# Reshaping a nanobody against a bacterial NifU family protein

Our target was a bacterial NifU family protein: MKEQLIDLNDHMATIEQRVLEVLHNVNWMLEAHDSSAELIEVNGNTVIIRCIGACADCETDCVGVAFQERMPDIELILQ

We started from this nanobody, numbered sequentially along its chain: EVQLQASGGGLVQAGGSLRLSCAASRSISGLLMMGWYRQAPGKQRELVASILIRGNLHYPDSVKGRFAISRDNAENTVYLQMNSLKPEDTAVYYCNTGTAEEGQFWGQGTQVTVSS

The predicted pose of the binder on its target:
Amino acid sequence: MKEQLIDLNDHMATIEQRVLEVLHNVNWMLEAHDSSAELIEVNGNTVIIRCIGACADCETDCVGVAFQERMPDIELILQ
Amino acid sequence: EVQLQASGGGLVQAGGSLRLSCAASRSISGLLMMGWYRQAPGKQRELVASILIRGNLHYPDSVKGRFAISRDNAENTVYLQMNSLKPEDTAVYYCNTGTAEEGQFWGQGTQVTVSS
């Protein structure tokens, strides 16, 4: 009974899973510009992502646009 | 899903010019990036131009000053103007784009051959 209830909650996508999906879908753009992004931490609705490589402002801005489209309710911190 | 159709390739002498076109099946104004890549036989596919959603342009040093990417949102088309072409520019050229929901999509390639 207790495990069944926990299993039902596990069927919902976590914030972490949704973040990783968005990152996967935009990584091609970052890699085209010698950059990549990785998830550092999810703390409630706050998501911390680090850009690695060249990380020009226009590329990190595009990451922000993607998250605003897919996950408008999170607070994104891009470092 | 975005369908892309690249065209405009051909045979040209070194020093010449070509203009490639990439027609998209949907509005391009909301896409994160439109890019042009090329792949020569035995080589990895490489980016040669990109335009990001806010209009920022990028070029690698190998084509900077010679290639220019542009877009026409009304025609859902992205262009690559290639000037001062060199034999090493010979490759199949591809356009691509992507969305935050689905990732990237590729068009069919168009052959560019630059004779010396």

Nothing was measured at the bench; every structure and every effect on binding was a model's prediction.

## 1. R54Y, T97S and A100H

Grafting R54Y, T97S and A100H onto the starting nanobody loosened its predicted grip. In CDR2, tyrosine 54 lay against target D61 and V65 but gave up arginine's salt bridge to D61. In CDR3, histidine 100 kept the backbone hydrogen bonds to target N25 and R70 and also reached E69, while position 97 still only grazed target W28. Binder L32, L52 and E101 each lost some packing, so the larger histidine or the new tyrosine may have disturbed the fit. The start remained our working design.

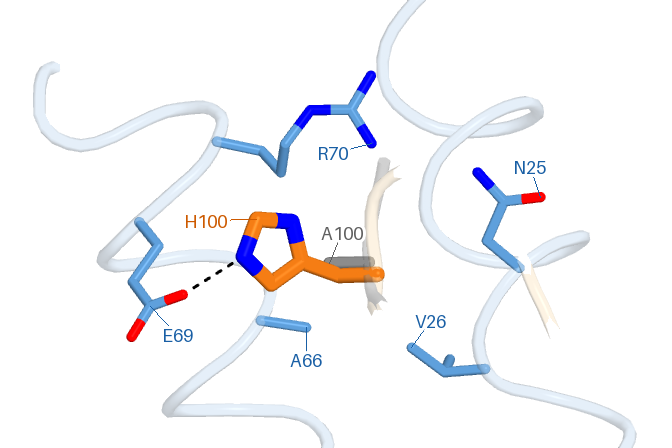
A100H beside target N25, A66, E69 and R70, with the old side chain gray, the new one orange and target residues blue. The close-ups each come from a single predicted structure, whose polar contacts are dashed; a bond that most other predictions lack is treated as absent in the text.

## 2. L32I, M33L and T99V

In our screen, L32I, M33L and T99V were predicted to weaken binding sharply. In CDR1, L32 had rested on target V26 and A66, and M33 on target W28, M29 and H33; binder T99 had only brushed target N25. The candidate had no reliable pose. Perhaps this largely hydrophobic patch needed particular shapes as well as greasy side chains.

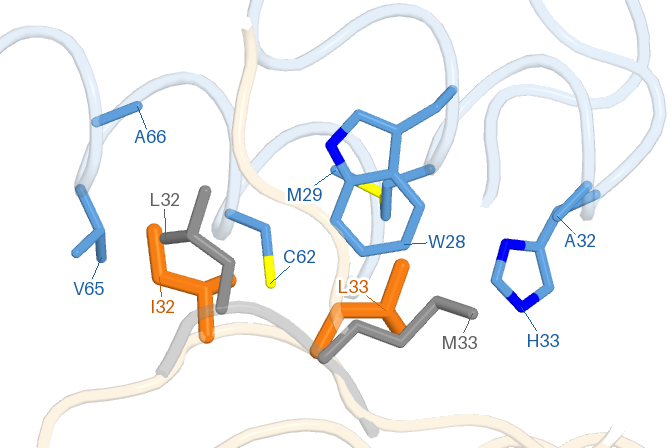
L32I and M33L laid onto the earlier pose, near target W28, M29, H33 and A66.

## 3. G103Y

With G103Y in place, predicted binding fell steeply. The glycine had skimmed target N25 and W28, whereas tyrosine packed against target H24 and N25 and hydrogen-bonded to H24. But binder R54 lost its salt bridge, and binder E101 its backbone hydrogen bond to target N25. CDR3 probably depended on glycine's small size or backbone freedom.

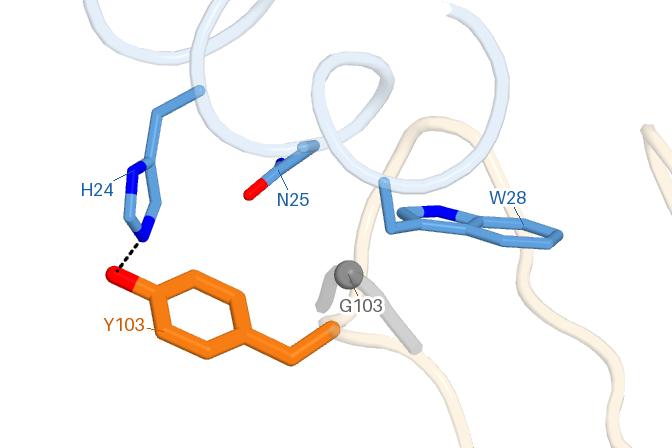
G103Y with target H24, N25 and W28.

## 4. R54A, T97Y and G103W

Adding R54A, T97Y and G103W greatly loosened the modelled grip. Alanine 54 touched target D61 without a salt bridge, tyrosine 97 found no steady partner, and tryptophan 103 leaned on target N25. The nanobody shifted and made some new contacts, but its A100 and E101 both lost their backbone hydrogen bonds to N25. Again, bulk at 103 accompanied a disturbed loop.

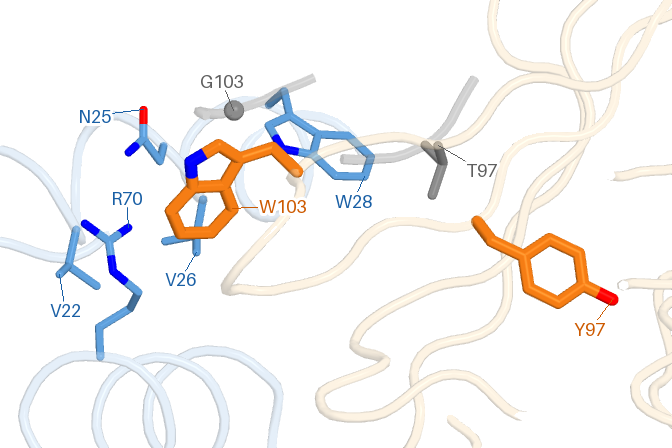
G103W and T97Y near target N25, W28 and R70.

## 5. L32V, N96T and G103P

L32V, N96T and G103P were predicted to weaken binding severely. Valine shortened the side chain facing target V26 and A66, while binder positions 96 and 103 had hardly met the target. Proline may have restricted the loop, but we had no trustworthy pose to check that against.

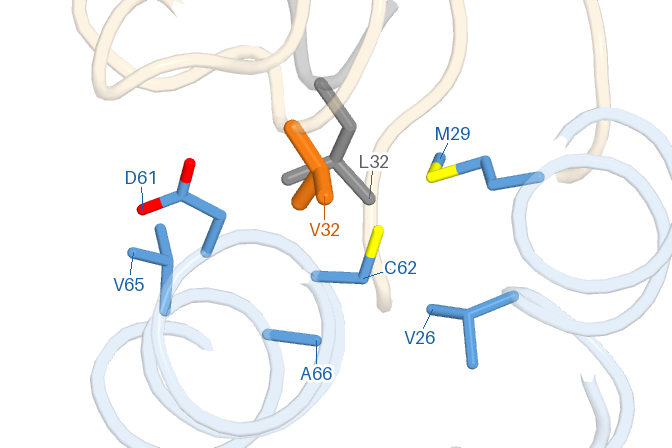
L32V near target V26, M29, V65 and A66.

## 6. H58T, E102H and G103W

With H58T, E102H and G103W in place, computed binding dropped sharply, and no dependable pose emerged. Binder H58 had packed against target H33, whereas binder E102 had just grazed target N25. Replacing G103 was a plausible cause, given candidate 3, though losing the ring at 58 could also have mattered.

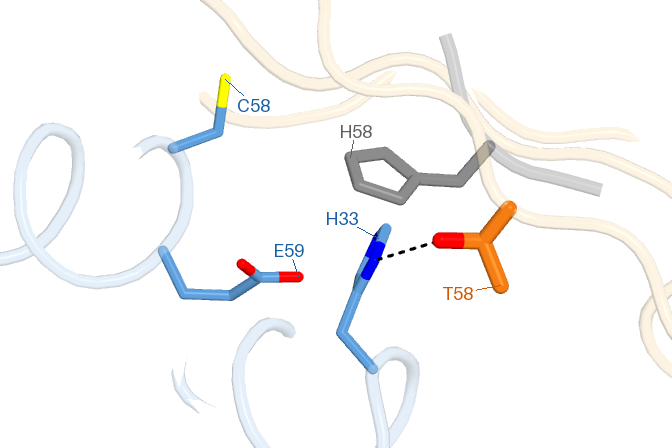
H58T with target H33, C58 and E59.

## 7. S50V, E101N and Q104Y

Introducing S50V, E101N and Q104Y made the predicted grip far looser. Binder S50 had hydrogen-bonded to target H33, and valine had no hydroxyl to offer there. Binder E101 had engaged target N25 and R70, and Q104 had touched target W28. Without a credible pose, we could not say which change mattered.

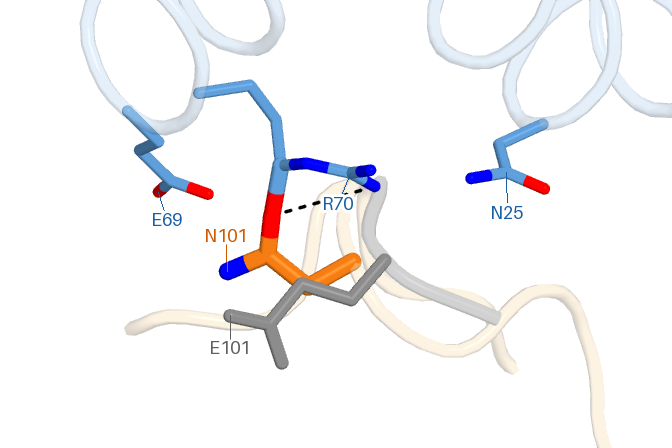
E101N with target N25, E69 and R70.

## 8. Q104V

In our screen, Q104V was predicted to strengthen binding. Like glutamine, valine packed against target W28, and now binder N96 joined it. A compact, nonpolar side chain may have suited the tryptophan ring while letting a neighbour approach. We carried Q104V into the working design.

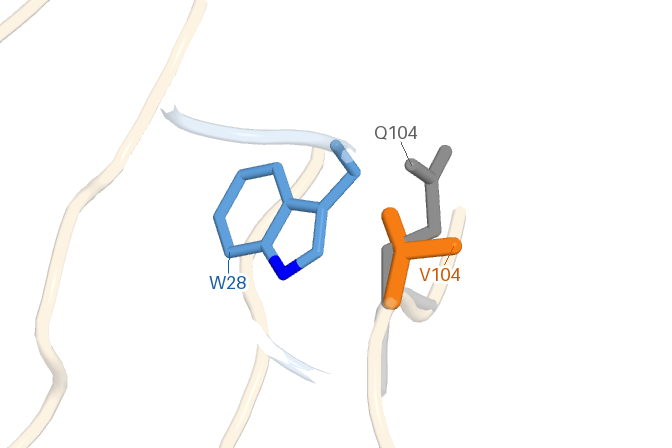
Q104V beside target W28.

## 9. L52E, R54Y and N56I

With L52E, R54Y and N56I in place, predicted binding fell. Leucine 52 had reached target M29, C58, E59 and C62; glutamate kept only C62. Tyrosine 54 traded the salt bridge for contact with target V65, and isoleucine 56 left target C58 to graze T60. Placing a negative charge between sulfur-containing side chains and a glutamate was probably costly, although that substitution was never tested alone.

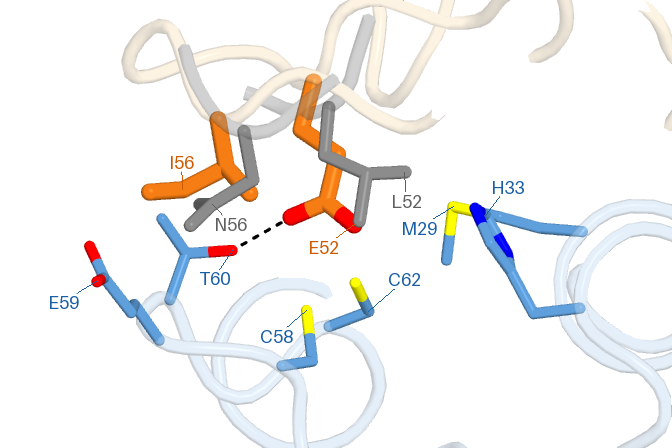
L52E and N56I near target M29, C58, E59, T60 and C62.

## 10. T97P

Grafting T97P onto the working design drastically loosened its predicted grip and left the pose uncertain. The threonine had scarcely touched target W28, so its contacts did not explain this. Proline, with its constrained backbone and missing amide hydrogen, may have distorted the base of CDR3.

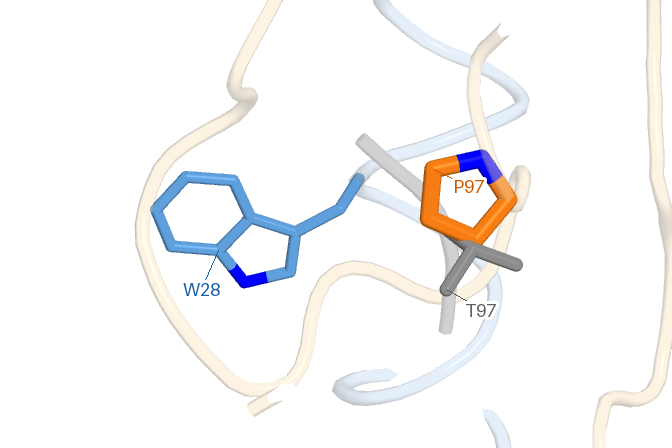
T97P beside target W28.

## 11. L52F, N56S and E101A

L52F, N56S and E101A were predicted to strengthen binding. Phenylalanine 52 kept all of leucine's partners and added target H33, while serine 56 eased away from target C58. Alanine 101 preserved the backbone hydrogen bond to target N25 and removed a negative charge near target E69. Fuller packing and less repulsion could both have helped, even though binder A100 lost its hydrogen bond to target R70. All three substitutions entered the working design.

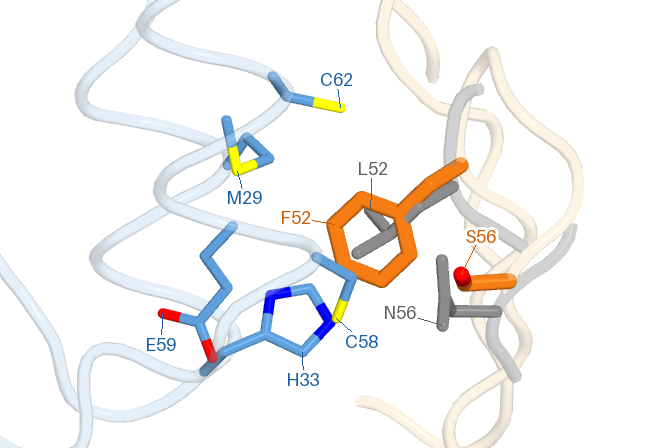
L52F and N56S with target M29, H33, C58, E59 and C62.

## 12. T99E

With T99E in place, predicted binding stayed about level. Both side chains merely brushed target N25, so the new charge apparently had little to interact with. We kept the threonine.

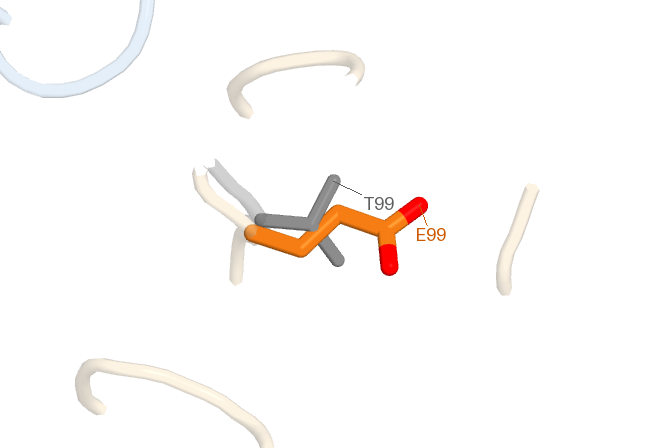
T99E, with no target residue close enough to be drawn.

## 13. M34S, R54T and H58Y

Adding M34S, R54T and H58Y left the modelled grip essentially unchanged. Binder position 34 had no steady target contact before or after. Threonine 54 gave up the salt bridge to target D61, tyrosine 58 stayed against target H33, and binder L32 picked up target V65. The effects could have been small or could have cancelled; we carried nothing forward.

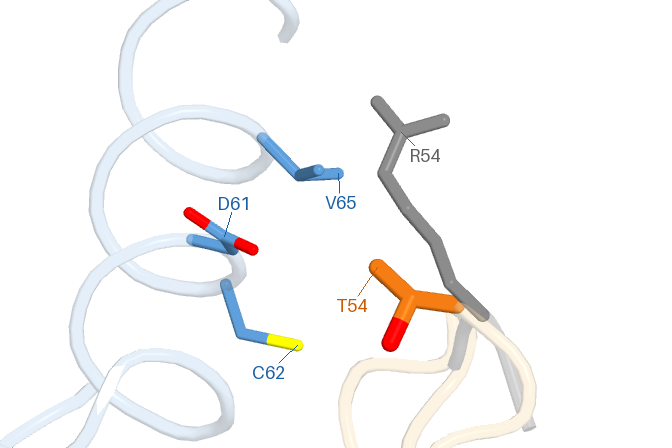
R54T near target D61, C62 and V65.

## 14. R54T

On its own, R54T was predicted to leave binding about the same. Threonine only skimmed target D61 and C62, so arginine's salt bridge appeared dispensable here. Such bridges often contribute little, because both charges must shed water to pair. The working design stayed as it was.

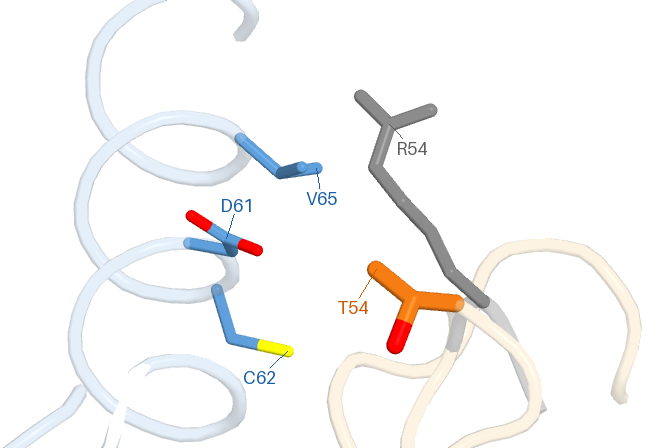
R54T with target D61, C62 and V65.

## 15. A100M, G103Q and V104Y

With A100M, G103Q and V104Y in place, computed binding fell steeply. Methionine 100 reached target E69 but lost the contact with R70 and the backbone hydrogen bond to N25. Glutamine 103 had no steady partner, and tyrosine 104 remained on target W28. Although binder S56 gained a hydrogen bond with target D61, framework residues Y37 and L47 came off target A32, and binder L32 off target A66. A bulkier CDR3 may have unseated the wider interface.

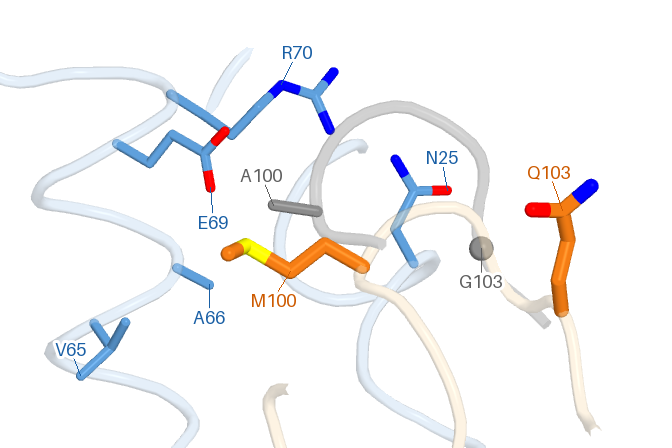
A100M and G103Q near target N25, A66, E69 and R70.

## 16. L32V, I53V and A101K

Introducing L32V, I53V and A101K loosened the predicted grip. Valine 32 exchanged target A66 for W28, while valine 53 still met target V65. Lysine 101 kept the backbone hydrogen bond but brought a positive charge close to target R70. Repulsion, altered packing or both could have been responsible.

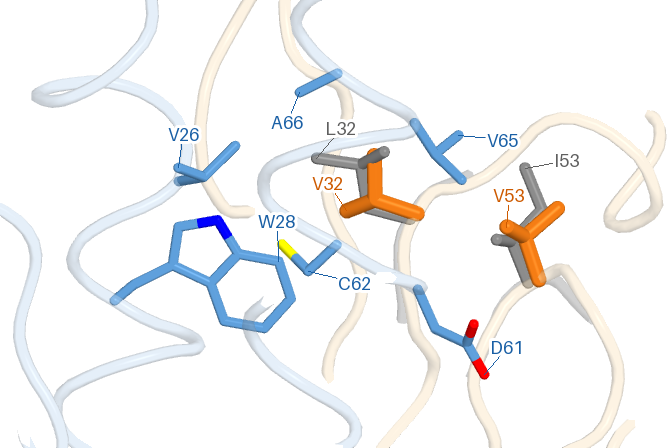
L32V and I53V near target V26, W28, V65 and A66.

## 17. L31F, R54T and H58Y

In our screen, L31F, R54T and H58Y were predicted to strengthen binding, and we kept all three. Position 31 made no steady target contact in either form, threonine 54 lost the salt bridge, and tyrosine 58 took over histidine's contact with target H33. These contacts did not explain the gain. Candidate 13 had carried M34S instead of L31F, so either phenylalanine helped indirectly, perhaps by shaping CDR1, or M34S had masked a benefit from the shared pair.

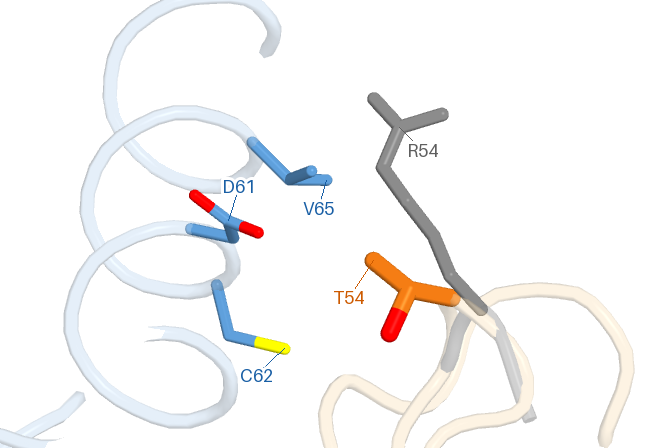
R54T beside target D61, C62 and V65.

## What this target wanted

Candidate 17 was the best design overall, with far better predicted binding than the start and a confidently modelled interface. It carried L31F, L52F, R54T, N56S, H58Y, E101A and Q104V.

Its sequence was: EVQLQASGGGLVQAGGSLRLSCAASRSISGFLMMGWYRQAPGKQRELVASIFITGSLYYPDSVKGRFAISRDNAENTVYLQMNSLKPEDTAVYYCNTGTAAEGVFWGQGTQVTVSS

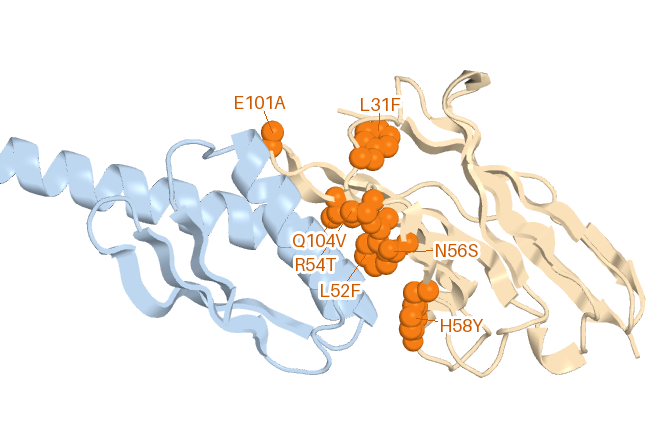
The final complex, with the target pale blue, the binder pale orange and side chains that differ from the start as orange spheres.

So what did the predictions favor? First, broad hydrophobic coverage: binder L32 on target V26 and A66, M33 on target W28, M29 and H33, and I53 on target V65. Around target H33, the best design combined a hydrogen bond from S50 with aromatic rings at 52 and 58, though neither ring was tested alone.

Second, they favored a compact CDR3: alanines at 100 and 101 with backbones bonded to target N25, no charge at 101 beside target E69 and R70, glycine at 103, and valine at 104 against target W28.

They argued against proline at 97 and every replacement tried at 103, and, less directly, against charge at 52, bulk at 100 or beta-branched residues at 32. Arginine's salt bridge at binder position 54 appeared optional.